Client: Which surface does this nanobody cover on its target, PTS glucitol/sorbitol transporter subunit IIA from Bacillales?

Target: MKSIVTQIGEMALQFEDERVIVFFGPKAPKELRDISIIHESEVAFDGTLLQPNHHLLFGDQVYNITLVGTEAASNFAELGHISVYFSEPPVEILPGAVYVQPYRWPKLELGMTIEIR

Starting nanobody: QLQLVESGGGLVQAGGSLRLSCTASGRAINMGWFRQGPGKEREFVASIFLVSDKTYYADSVKGRFTISRDNAKNTLYLQMNSLKSEDTAVYYCAKSNSIDVYGNELTPRYVNVWGKGTRVTVSS

The two are predicted to dock like this:
């Protein structure tokens, strides 16, 4: 599953202390675009690869998926939406969350490839 | 450790007013107030979607309570007017950094952090 960053919301990268980045496909509501990384794919979004021990890549930056919320795969398939947390997961995680390791805050740029494998 | 600190609770006569405050560490996408009365389940009071400042209220408080925020102080307020005995409860501040893709009203499923609560008692 591959997509490309097409827009970076003005506030999308301002949640470093909270350790979260929000991703959304091109259908994102206007009010959510300011807090989101917008990405697009030539094929339909497919959330089936969002599983523990699979990998999320931002360009060459590789992350291991450690835990996935119950609605993350379906939200991603329908809307390209996930909330990615660069932290240790709590006992119960939010439905749309994807937790990854390492906890290193990523660099994200327009035109960067996002991949799940 | 992220925390929410509520203040402003107390004893007030029916018909009176109180203003609750909640100071948060860090940023939030959504914040709100819940309450738990004696022997009752925790229930929604009000929330504000911080991206657009859109507000939501439980029917039982609509027109009497006003939620607001001060971004400079990272503080959420609940102005409670025309208080009734049924408003007696512990009031909890809540915040979220996640999005419910189908709605902007804060629900318990989407709360990252709960406050410890502040007690409001309304006497006749």
């Amino acid at each position: 599953m591959k997509s490309i960053v097409t827009q970076i919301g003005e506030m999308a990268l301002q949640f470093e202390d909270e350790r979260v980045i929000v991703f959304f496909g091109p259908k994102a509501p206007k009010e959510l675009r300011d807090i989101s990384i917008i990405h697009e794919s030539e094929v339909a979004f497919d959330g089936t690869l969002l599983q523990p021990n699979h990998h999320l890549l931002f360009g060459d930056q590789v992350y291991n998926i450690t835990l996935v919320g119950t609605e993350a795969a379906s939200n991603f398939a329908e809307l390209g939406h996930i909330s990615v947390y660069f932290s240790e997961p709590p006992v119960e995680i939010l439905p749309g969350a994807v937790y990854v390791q390492p906890y290193r805050w990523p660099k994200l740029e327009l035109g960067m490839t996002i991949e799940i494998r | 450790q992220l925390q929410l600190v509520e203040s402003g609770g107390g004893l007030v006569q029916a018909g009176g007013s109180l203003r609750l405050s909640c100071t948060a560490s860090g940023r939030a996408i959504n914040m709100g107030w819940f309450r738990q009365g004696p022997g009752k389940e925790r229930e929604f009071v009000a929330s504000i979607f911080l991206v657009s400042d859109k507000t939501y209220y439980a029917d039982s408080v609509k027109g009497r309570f006003t939620i607001s925020r001060d971004n400079a102080k990272n503080t959420l307020y609940l102005q409670m007017n025309s208080l009734k005995s049924e408003d007696t409860a512990v009031y909890y501040c809540a915040k979220s950094n996640s999005i419910d893709v189908y709605g902007n009203e804060l629900t318990p499923r989407y709360v990252n952090v709960w406050g410890k609560g502040t007690r409001v008692t309304v006497s006749s």

Consultant: It covers a hydrophobic patch bordered by glutamates. Binder Ile99 sits against target Val22, Leu32, Ile35 and His81, while binder Arg27, Tyr102 and Tyr110 reach target Glu18, Glu78 and Glu71, respectively. Numbering is sequential along each chain, not an antibody scheme. All structures and binding outcomes here are computed, not measured.

Client: How does Y102R+N112G change affinity?

Consultant: It probably lowers it, so the starting design remains the current lead. Binder Tyr102 gives up its hydrogen bond to target Glu78, and glycine may loosen the loop. With no reliable pose, neither mutation can be singled out.

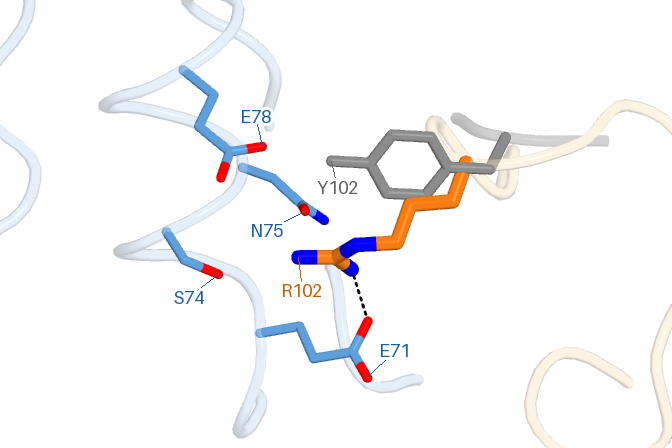
Y102R near target Glu71, Ser74, Asn75 and Glu78, with the old side chain gray, the new one orange and target residues blue. These views use one predicted model apiece and draw its polar contacts as dashes; only those that persist from model to model count as bonds in the text.

Client: Does N112E improve affinity?

Consultant: Yes, predicted affinity improves, and this becomes the current lead. Binder Asn112 only grazes target Tyr85 and Leu94. The longer glutamate rests against both and hydrogen-bonds to Tyr85, so extra reach plausibly explains the gain.

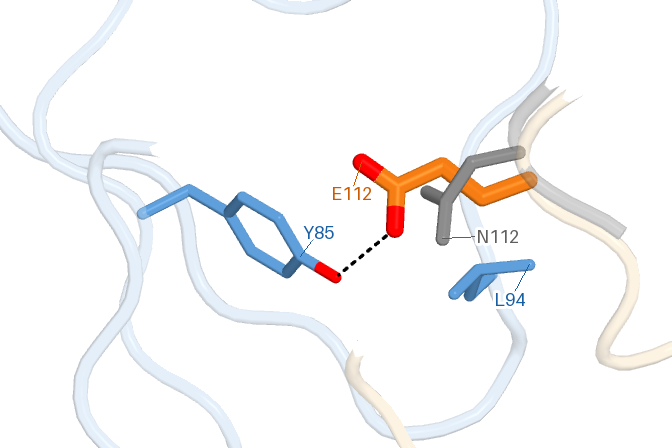
N112E beside target Tyr85 and Leu94.

Client: Does Y102K lose or gain affinity relative to the current lead?

Consultant: It gains predicted affinity and is kept. Binder Tyr102's hydrogen bond to target Glu78 becomes a lysine salt bridge, which seems to suit this acidic edge. The earlier arginine is also positive, but its companion mutation prevents a fair comparison.

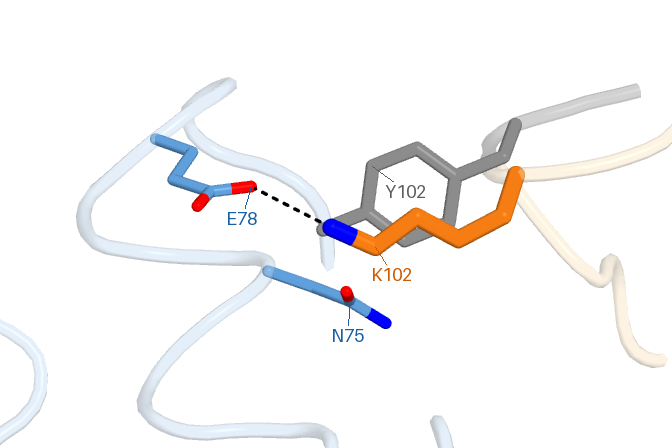
Y102K beside target Asn75 and Glu78.

Client: After A28D+S98N, does binding go down?

Consultant: Yes, predicted binding falls sharply, and no dependable pose emerges. In the current lead, binder Ala28 brushes target Phe15 and binder Ser98 lies against target Leu94. Larger polar groups may fit poorly beside these hydrophobic residues, though either mutation could be responsible.

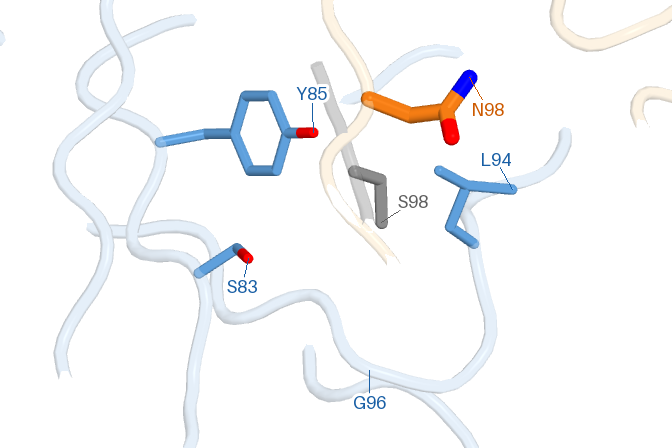
S98N near target Ser83, Tyr85, Leu94 and Gly96.

Client: What does N97Y do to affinity?

Consultant: It probably lowers it greatly. Binder Asn97 nestles against target Phe15, and the tyrosine candidate cannot be placed with confidence. An aromatic partner sounds attractive, but the ring may simply lack room.

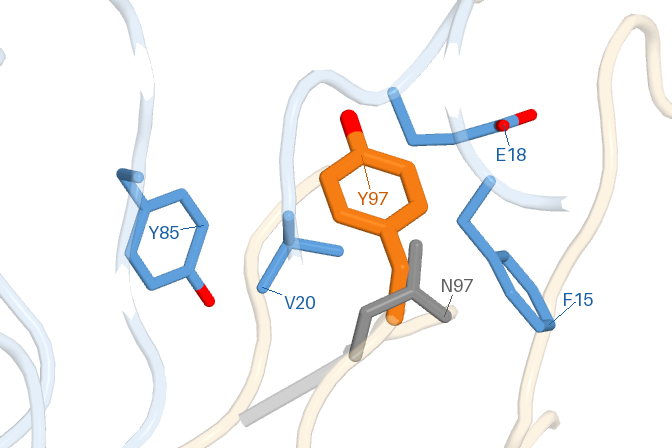
N97Y near target Phe15, Glu18, Val20 and Tyr85.

Client: Is affinity better with G26A+N104Q?

Consultant: No, predicted affinity drops. Binder Gln104 reaches target Glu31, where asparagine has no steady contact, and binder position 26 still only skims target Glu18. However, binder Arg27 loses its packing and backbone hydrogen bond with Glu18. Replacing the neighboring glycine may disturb that loop, outweighing contacts gained elsewhere.

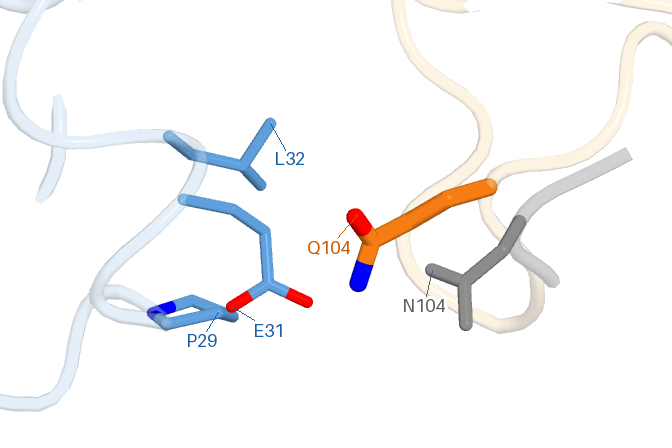
N104Q near target Pro29, Glu31 and Leu32.

Client: Is F49L+S98A a loss or a gain?

Consultant: A predicted gain, and both mutations carry forward. Binder position 49 still meets target Glu31 and Leu32, and position 98 still meets target Leu94, while binder Ile99 adds target Phe24. Alanine may suit its nonpolar neighbor better than serine, but such similar contacts do not settle the cause.

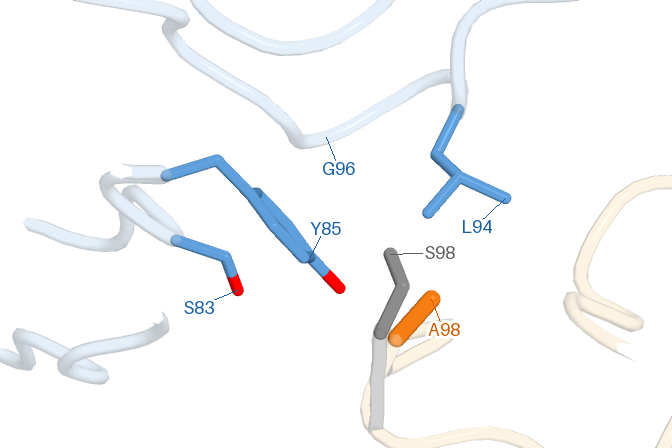
S98A near target Ser83, Tyr85, Leu94 and Gly96.

Client: Does binding fall after L50V+E105Y?

Consultant: No, it is predicted to rise, making this the current lead. Binder position 50 has no lasting contact either way. Binder Glu105 has none either, but tyrosine lies against target Glu31 and Leu32 and hydrogen-bonds to Glu31. Removing a negative charge there may also help, though the pair shares the credit. Elsewhere, binder Lys54 gains contact with target Glu31 and binder Lys102 bonds to target Ser74, while binder Ile99 leaves target Phe24.

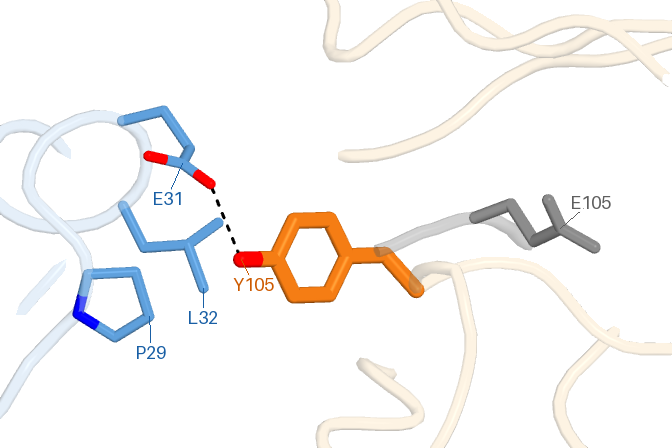
E105Y near target Pro29, Glu31 and Leu32, with the old binder laid onto the new pose.

Client: How does N30Y affect affinity?

Consultant: It probably lowers it. Unlike asparagine, binder Tyr30 reaches target Leu32, but binder Tyr105 loses its packing against target Glu31 and Leu32, as does binder Lys54 against Glu31. The two tyrosines may compete for space.

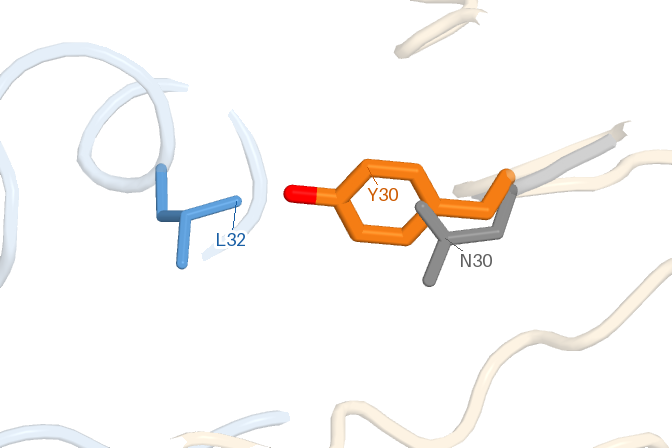
N30Y beside target Leu32.

Client: Does I99L+Y110D improve affinity?

Consultant: No, predicted affinity drops steeply, with no trustworthy pose. Binder Ile99 contacts target Val22 and Leu32, and leucine branches differently. Binder Tyr110 hydrogen-bonds to target Glu71 and covers target Pro95 and Gly96, where aspartate would remove the ring and bring like charges together. Either change could hurt.

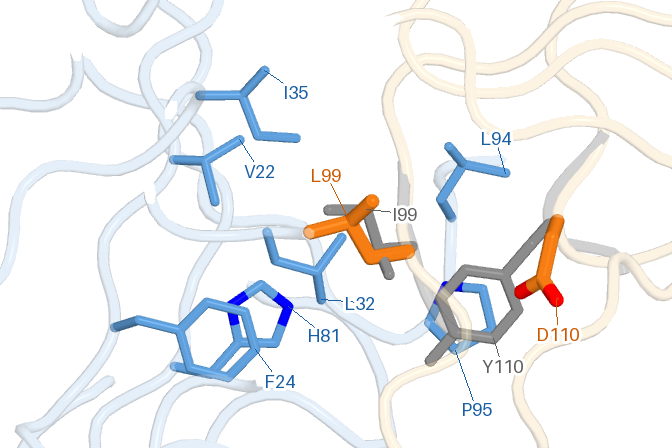
I99L+Y110D with target Val22, Phe24, Leu32, Ile35, His81, Leu94 and Pro95.

Client: Does the I99V+Y105R candidate lose or gain affinity?

Consultant: It loses a great deal in the prediction. The smaller binder Val99 keeps target Leu32 but misses Val22. Binder Arg105 holds none of tyrosine's contacts, despite a charge opposite to target Glu31. Binder Lys102 also loses its hydrogen bonds to target Ser74 and Asn75, so the damage looks spread out.

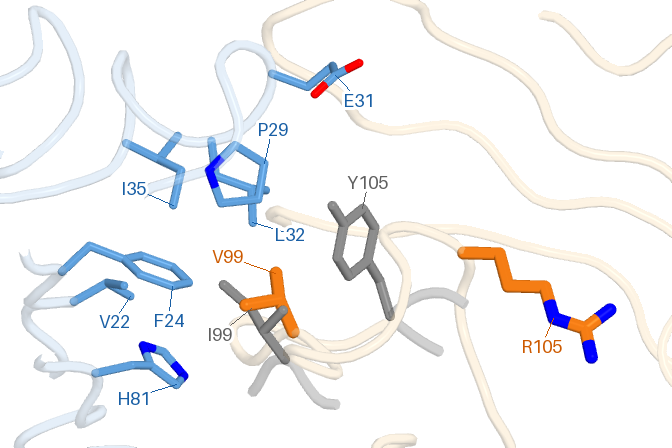
I99V+Y105R with target residues including Val22, Glu31 and Leu32.

Client: With Y110E, does binding go down?

Consultant: Yes, modelled binding goes far down, and the pose becomes uncertain. This mutation isolates binder Tyr110. Glutamate presumably sacrifices the ring's packing over target Pro95 and repels target Glu71, as the earlier aspartate may also do.

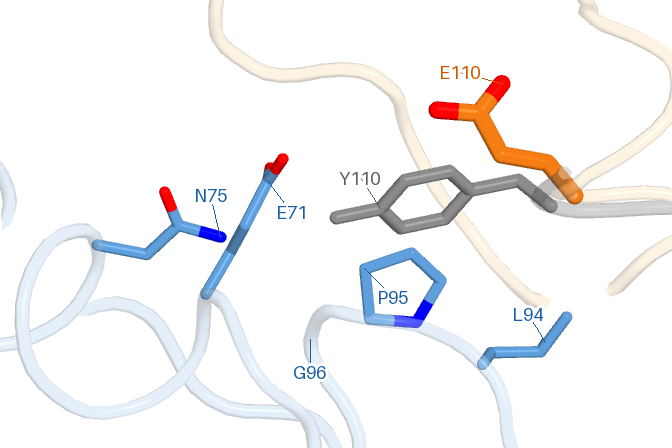
Y110E near target Glu71, Asn75, Leu94, Pro95 and Gly96.

Client: How does K54S change affinity?

Consultant: It probably leaves it about the same, so lysine stays. Binder Lys54 forms a salt bridge with target Glu31, which serine hardly reaches, while binder Ser52 picks up contact there. That bridge appears dispensable.

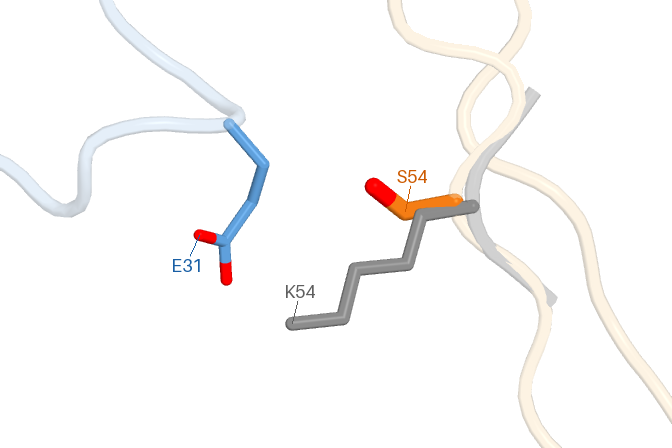
K54S beside target Glu31.

Client: Does I99N+K102Y raise affinity?

Consultant: No, expected affinity drops heavily, without a credible pose. Asparagine puts a polar amide where binder Ile99 meets hydrophobic target Val22 and Leu32. Tyrosine replaces binder Lys102, which bonds to target Ser74 and Asn75, undoing an earlier gain. Both may contribute.

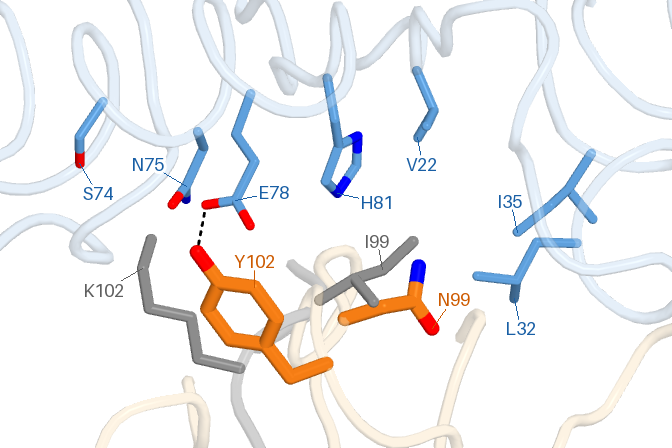
I99N+K102Y with target residues including Val22, Leu32, Ser74, Asn75 and Glu78.

Client: Does D100N lose or gain against the current lead?

Consultant: Neither, by prediction, so it is not kept. Binder Asp100 sits near the like charge of target Glu71, and asparagine removes that pairing while making little contact. Binder Tyr110 also slips off target Gly96. The repulsion may be mild, or its relief offset.

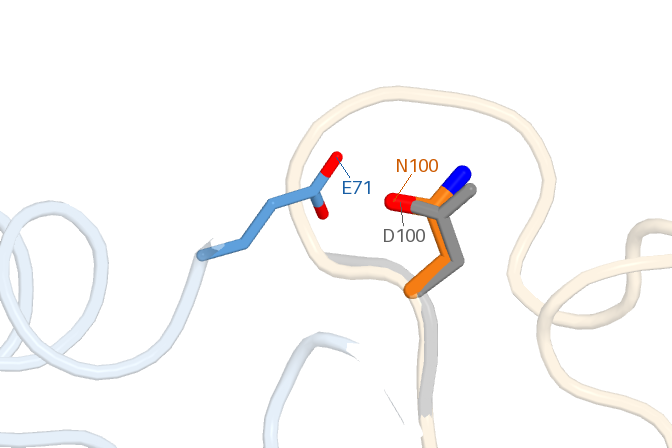
D100N beside target Glu71.

Client: Does binding decline with D100N+V101I?

Consultant: No, predicted binding stays about level, and the current lead stands. Binder Asn100 again just brushes target Glu71. Binder Ile101 meets target Phe24, Asn75, Leu79 and His81, just as valine does, so the extra carbon finds no new partner. A few contacts lapse, including binder Ile99 with target Val22, suggesting that this contact alone is not decisive.

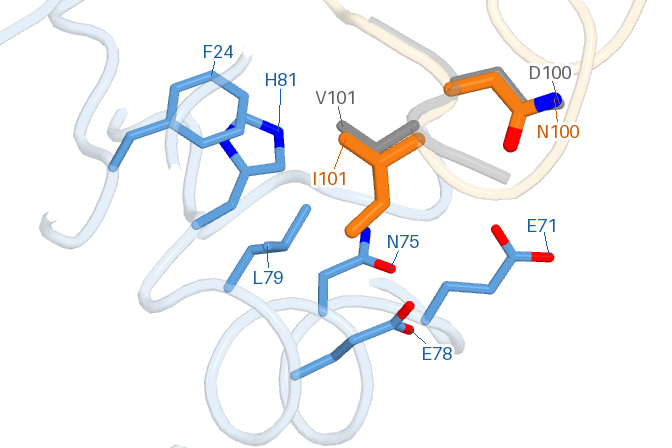
D100N+V101I with target Phe24, Glu71, Asn75, Glu78, Leu79 and His81.

Client: Which design is best overall?

Consultant: The one carrying F49L+L50V+S98A+Y102K+E105Y+N112E, which is predicted to bind far better than the start, with a confidently modelled interface.

Final nanobody: QLQLVESGGGLVQAGGSLRLSCTASGRAINMGWFRQGPGKEREFVASILVVSDKTYYADSVKGRFTISRDNAKNTLYLQMNSLKSEDTAVYYCAKSNAIDVKGNYLTPRYVEVWGKGTRVTVSS

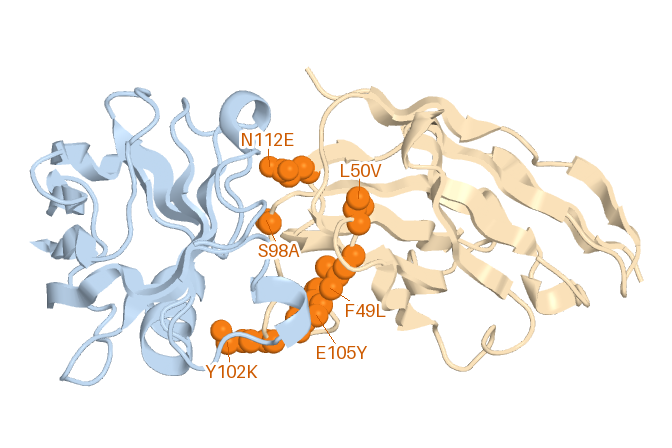
The whole final complex, with the target pale blue, the binder pale orange and side chains that differ from the start as orange spheres.

Client: What does this target want from a binder?

Consultant: The predictions favor a hydrophobic center, with binder Ile99 against target Val22 and Leu32, and valine or isoleucine at binder position 101. Every replacement of Ile99 fares much worse, though always alongside another mutation.

Around that center, they favor binder Tyr110 at target Glu71 and Pro95, binder Lys102 near target Ser74, Asn75 and Glu78, and binder Glu112 reaching target Tyr85. Binder Tyr105 over target Glu31 and Leu32, along with binder Leu49 and a small Ala98, has support only from paired mutations. Binder Arg27's hold on target Glu18 also looks worth preserving.

They disfavor an acid at binder position 110, bulky tyrosines at 30 or 97, and possibly polar amides at 98 or 99. A new contact that displaces established ones tends to be a poor trade.